Human CHCHD7 posed a problem of mixed chemistry: its helical surface set long, positively charged side chains among aliphatic and aromatic ones, so a binder had to cover nonpolar patches without leaving buried charges unpaired.

Target sequence: MPSVTQRLRDPDINPCLSESDASTRCLDENNYDRERCSTYFLRYKNCRRFWNSIVMQRRKNGVKPFMPTAAERDEILRAVGNMPY

Starting nanobody: EVQLVESGGGLVQPGRSLTLSCAASGFTFSSYAMGWYRQAPGKQRELVAAIYSGSTLYADSVKGRFTISRDNAKNSIYLQMNSLRPEDTALYYCAAPEYDWGTYFDELGFDYWGQGTQVTVSS

All structures and binding effects here were computed, not measured, and may be mistaken. Numbering runs sequentially along each chain, without an antibody scheme. Each variant was made from, and compared with, the best nanobody so far, called the reference.

The first variant carried Gly102Asp in CDR3. The glycine had no assignable contacts, because the starting design could not be placed reliably on the target. Predicted binding after Gly102Asp was far stronger. The aspartate formed a salt bridge with target Arg48, which probably helped locate the loop on this basic surface. This variant became the reference.

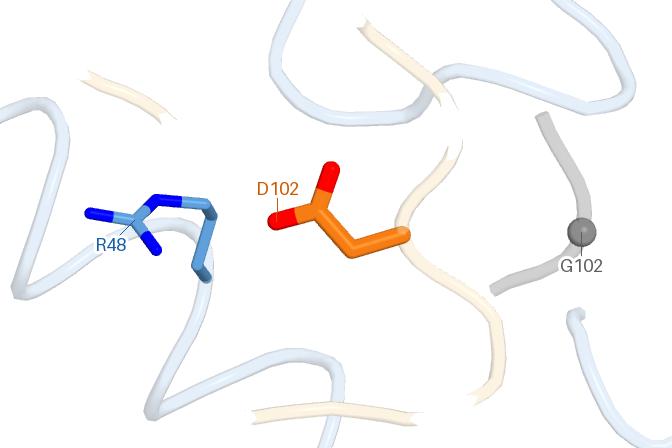
Gly102Asp with target Arg48, the old binder laid onto the new pose, showing the old side chain in gray, the new in orange and the target residue in blue. The close-ups each come from a single predicted structure, whose polar contacts are dashed; only those that persist from model to model count as bonds in the text.

Thr56Phe/Tyr104Gln/Gly109Val changed one CDR2 and two CDR3 positions. Thr56 had no steady contact, Tyr104 lay against target Asn14, Cys16, Tyr44 and Arg48, and Gly109 grazed the last two. Predicted affinity worsened greatly, and the reference stayed. No reliable binding arrangement remained. Losing the aromatic ring or crowding the glycine's position could have been responsible, but the mutations were not separated.

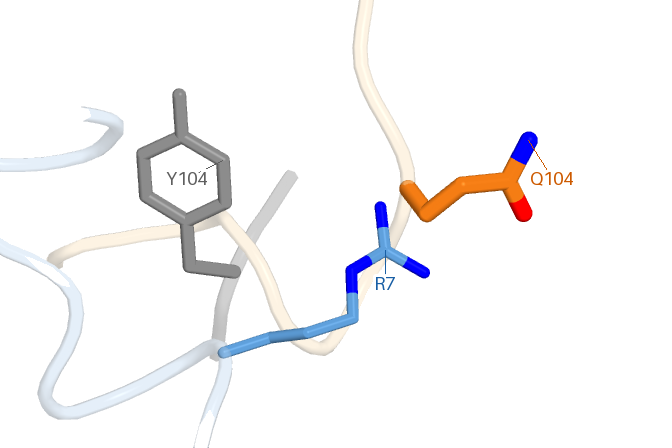
Tyr104Gln with target Arg7, the old binder laid onto the new pose.

Tyr99Asp/Trp101Leu/Gly109Glu/Asp111Ile altered four CDR3 residues around target Arg48. Tyr99 rested on target Arg48, Arg49 and Asn52. Trp101 contacted target Pro15, Arg48, Trp51, Val55 and Met67 and hydrogen-bonded to Asn52. Gly109 lay close by, and Asp111 made a salt bridge with target Arg48. Next to the reference, this variant was predicted to bind far worse and was dropped. It could no longer be placed confidently, suggesting that two new acids could not replace two aromatic rings and an established ion pair.

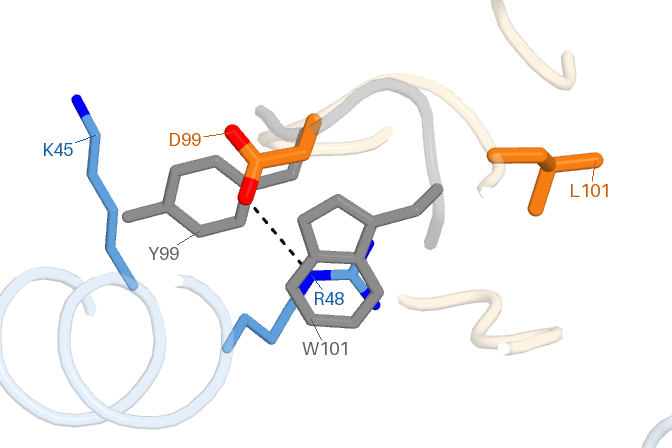
Trp101Leu and Tyr99Asp with target Lys45 and Arg48, the old binder laid onto the new pose.

In Tyr52Ser/Ala96Lys/Asp102Gly/Phe110Met, the outgoing CDR2 Tyr52 had brushed target Arg7 and Asp102 had paired with target Arg48, while Ala96 and Phe110 in CDR3 had no steady partners. The modelled binder held on slightly more tightly than the reference and replaced it. The restored Gly102 lightly touched target Ile13 and Asn14, and the other three new residues made no steady contact. The contacts did not explain the gain, but the salt bridge from position 102 was evidently dispensable in this background.

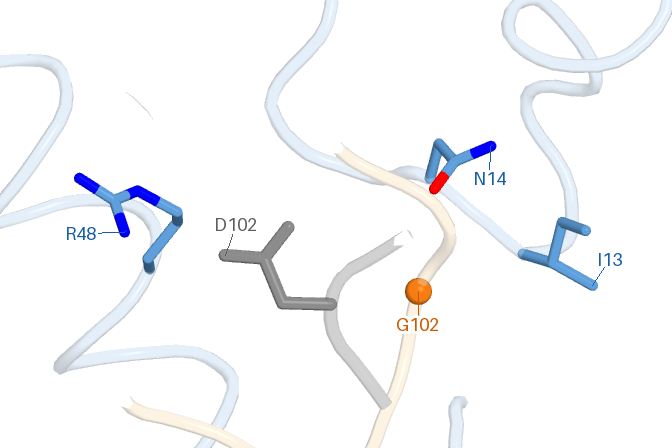
Asp102Gly with target Ile13, Asn14 and Arg48.

Ala33Tyr/Ala50Leu/Thr103Pro put one mutation in each CDR. Neither alanine had a steady contact, whereas Thr103 leaned on target Leu8 and hydrogen-bonded to target Asn14 through both backbone and side chain. Computed binding was about the same, and the reference was kept. Tyr33 and Leu50 found no steady partners, while Pro103 sat against target Leu8 and Ile13. Nonpolar contact or a stiffer loop may have offset the lost hydrogen bonds.

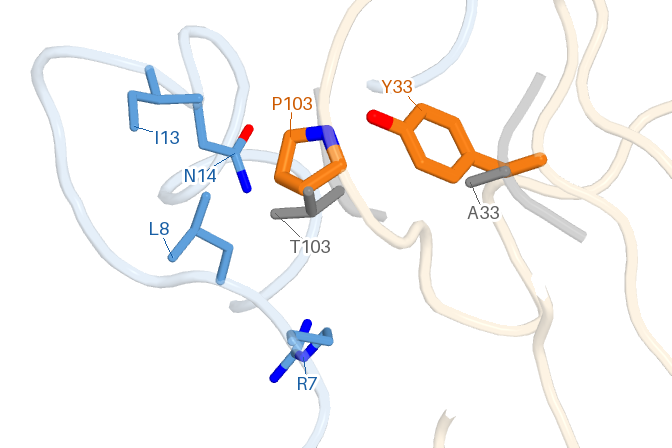
Thr103Pro and Ala33Tyr with target Arg7, Leu8, Ile13 and Asn14.

Ala33Tyr/Ala50Leu enlarged the same two noncontacting alanines with Thr103 left in place. Predicted affinity worsened, so the pair was not retained. Tyr33 now pressed on target Leu8 and Leu50 just reached it, while binder Trp101 lost contact with target Trp51. That loss had also occurred in the preceding variant, so it could not alone explain the decline. The comparison suggested that Pro103 had compensated for an unfavorable pair.

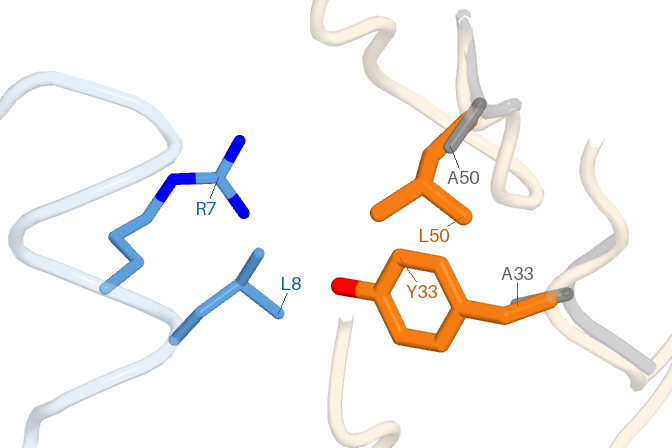
Ala33Tyr and Ala50Leu with target Arg7 and Leu8.

Ala50Leu/Ser53Gly changed two CDR2 residues that lacked steady contacts. The variant was predicted to bind about as well as the reference, which stayed. Leu50 skimmed target Leu8, Gly53 made no steady contact, and binder Asp100 traded its salt bridge with target Arg59 for a backbone hydrogen bond. Leucine seemed tolerable here, casting suspicion on Tyr33 in the previous pair, although Gly53 might have masked a cost.

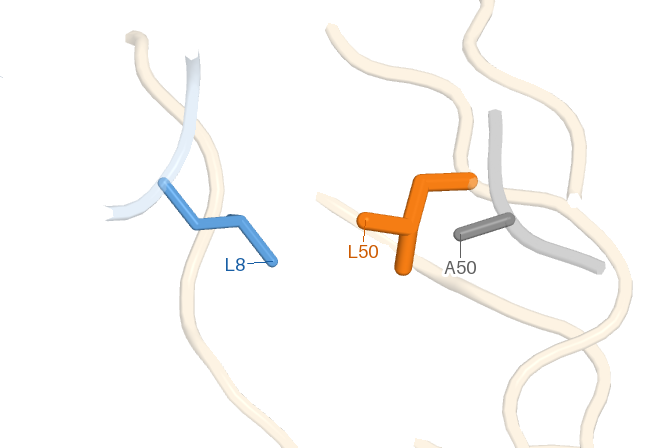
Ala50Leu with target Leu8.

Thr56Asp/Glu107Trp replaced a noncontacting CDR2 threonine and a CDR3 glutamate that formed a salt bridge with target Arg34. The binder was expected to hold on far more loosely than the reference and was set aside. Asp56 only grazed target Arg7, and Trp107 settled on target Leu27. Exchanging an ion pair for a bulky ring was a plausible cause, though the effect of Asp56 was not isolated.

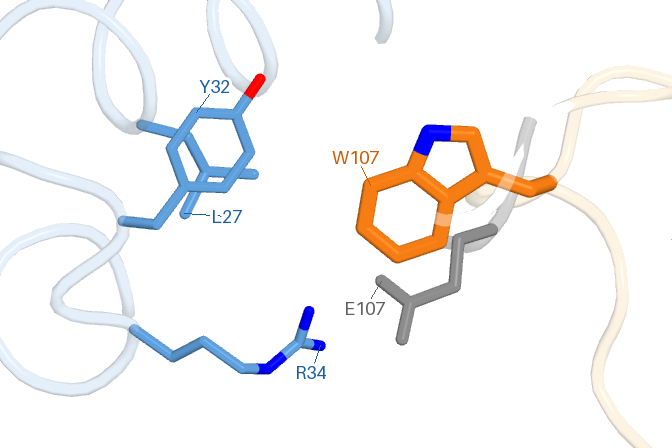
Glu107Trp with target Leu27, Tyr32 and Arg34.

Leu57Phe/Phe105Leu swapped two hydrophobic side chains: Leu57 in CDR2 had touched target Val4, and Phe105 in CDR3 target Leu8. Predicted binding after the swap was stronger, making this the reference. Both positions kept their partners, while binder Tyr104 left target Asn14 and the Cys16 backbone and gained contact with Val4 and Leu8. Redistributing bulk may have let the three side chains fit together better over this nonpolar patch.

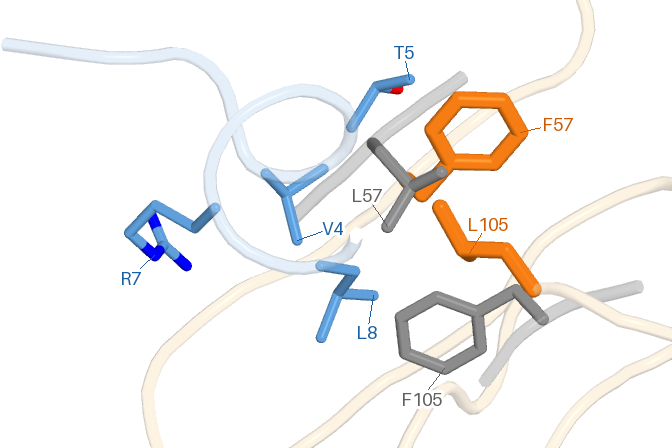
Phe105Leu and Leu57Phe with target Val4, Thr5, Arg7 and Leu8.

Thr103Ile changed a single CDR3 residue lying against target Leu8. Computed affinity worsened sharply, and threonine was retained. Ile103 lay against target Ile13 and Asn14 instead. Despite new polar contacts elsewhere, binder Ser55, Asp100 and Trp101 lost their respective interactions with target Arg7, Arg59 and Arg48. Since proline had been tolerated in another background, isoleucine's bulk shifting the loop seemed a likelier cause than the missing hydroxyl alone.

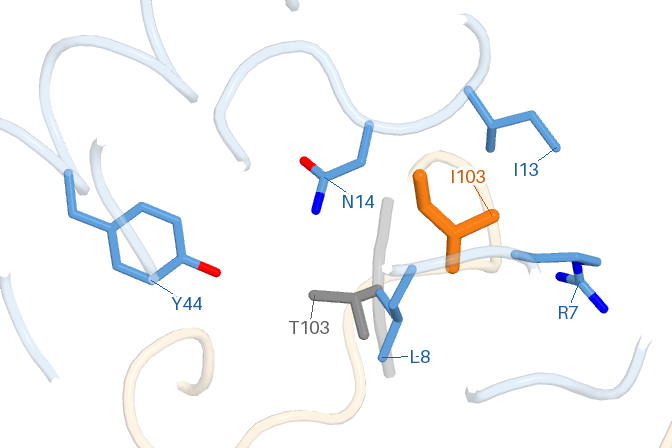
Thr103Ile with target Arg7, Leu8, Ile13, Asn14 and Tyr44.

Ser52Tyr/Leu105Phe restored two original aromatics, where Ser52 had no steady contact and Leu105 touched target Leu8. Next to the reference, the variant was predicted to bind about equally well and was not adopted. Tyr52 found no steady partner and Phe105 stayed on target Leu8, but the pose shifted, with binder Tyr104 moving from target Val4 and Leu8 back to Asn14. The interface apparently allowed two comparable arrangements.

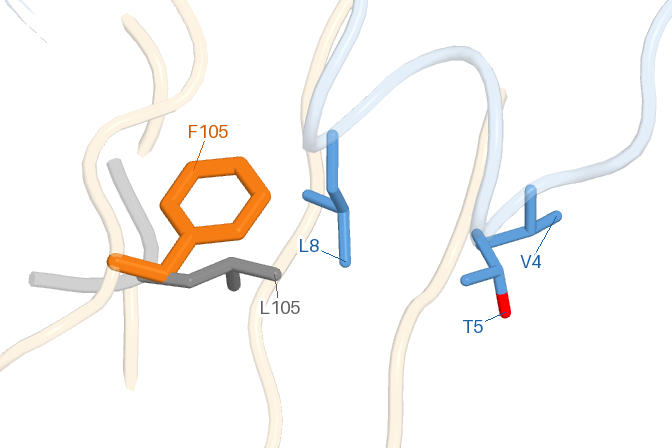
Leu105Phe with target Val4, Thr5 and Leu8.

Ser52Tyr alone replaced the same noncontacting serine. The modelled binder held on about as tightly as the reference, which again stayed. Tyr52 and Phe57 both reached target Leu8, while binder Tyr104 left that patch and Leu108 lost target Leu27, so gains and losses may have cancelled. Together with the preceding variant, this implied little preference between leucine and phenylalanine at 105 when Tyr52 and Phe57 were present.

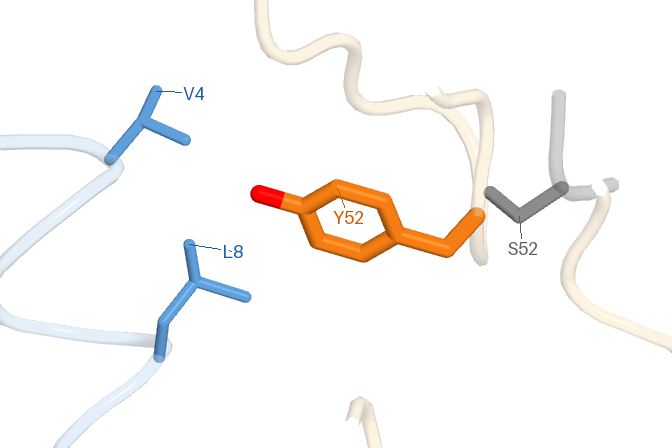
Ser52Tyr with target Val4 and Leu8.

Ala50Met/Phe57Leu/Leu105Phe enlarged the noncontacting Ala50 and reversed the swap over target Val4 and Leu8. Predicted binding was far weaker, and the variant was discarded. Met50 just reached target Leu8, Leu57 spread over target Val4, Arg7 and Leu8, and Phe105 moved to target Arg48. Binder Trp101 lost target Trp51 and its hydrogen bond to Asn52. The decline exceeded the swap's earlier benefit, suggesting that methionine disturbed the seating of CDR3 in this background.

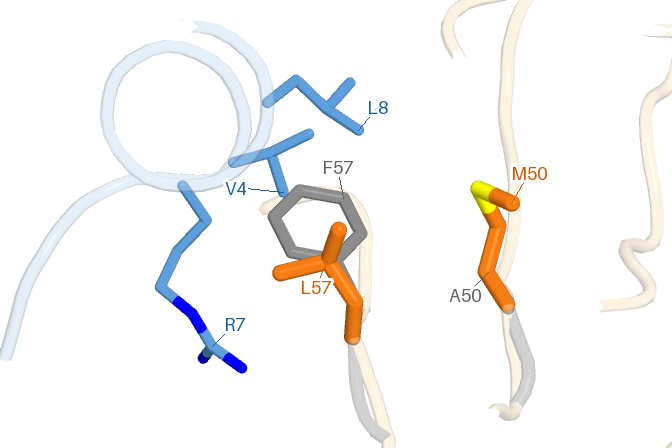
Phe57Leu and Ala50Met with target Val4, Arg7 and Leu8, the old binder laid onto the new pose.

Phe57Leu/Gly102Ala/Leu105Phe combined the same reversal over target Val4 and Leu8 with a methyl group at Gly102, which had brushed that leucine. Predicted affinity was roughly maintained, leaving the reference unchanged. Leu57 touched target Val4 and Leu8, Phe105 remained on target Leu8, and Ala102 had no steady contact. Alanine may have offset the reversal by restricting the loop, and the result further implicated Met50 in the previous loss.

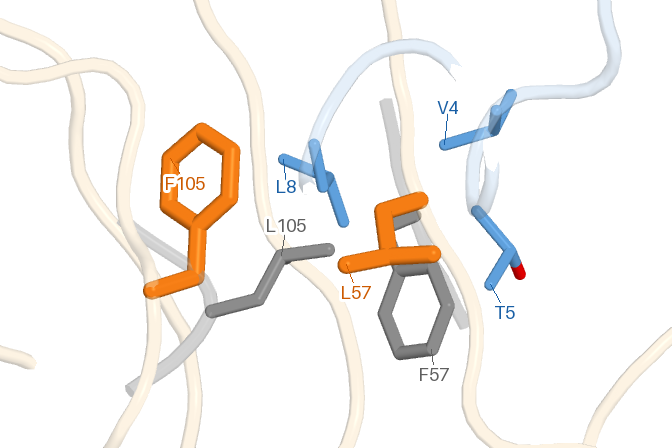
Phe57Leu and Leu105Phe with target Val4, Thr5 and Leu8.

The best design overall was the reference established by the hydrophobic swap, carrying Tyr52Ser/Leu57Phe/Ala96Lys/Phe105Leu/Phe110Met. It was predicted to bind far better than the start, with moderate confidence in its interface.

Final sequence: EVQLVESGGGLVQPGRSLTLSCAASGFTFSSYAMGWYRQAPGKQRELVAAISSGSTFYADSVKGRFTISRDNAKNSIYLQMNSLRPEDTALYYCAKPEYDWGTYLDELGMDYWGQGTQVTVSS

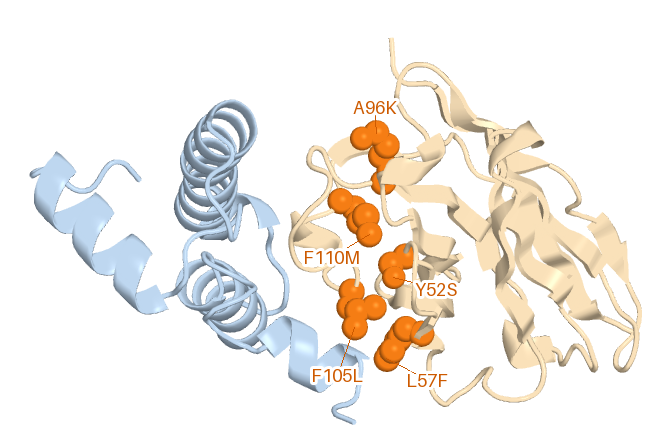
The final complex, with the target pale blue, the binder pale orange and side chains differing from the start as orange spheres.

The predictions favored an interface carried mainly by CDR3. Aromatic Tyr99 and Trp101 covered target Arg48 and Asn52, with the tryptophan also reaching Pro15, Trp51 and Met67. Acidic Asp100 and Asp111 paired with target Arg59 and Arg48, and the Gly109 backbone hydrogen-bonded to the latter. Binder Asp106 hydrogen-bonded to target Ser20 and Tyr44, and Ser55 to target Arg7, while hydrophobic Leu108 covered target Leu27, Phe41 and Tyr44, although these three binder residues were never mutated. Target Val4 and Leu8 suited nonpolar contact from binder Phe57, Tyr104 and Leu105, beside a compact residue at 103.

The clearest thing to avoid was isoleucine at binder position 103. On the evidence of combined mutations only, the predictions also favored keeping the aromatics at 99, 101 and 104, the acids at 107 and 111 and the glycine at 109, and avoiding tyrosine at 33 and methionine at 50.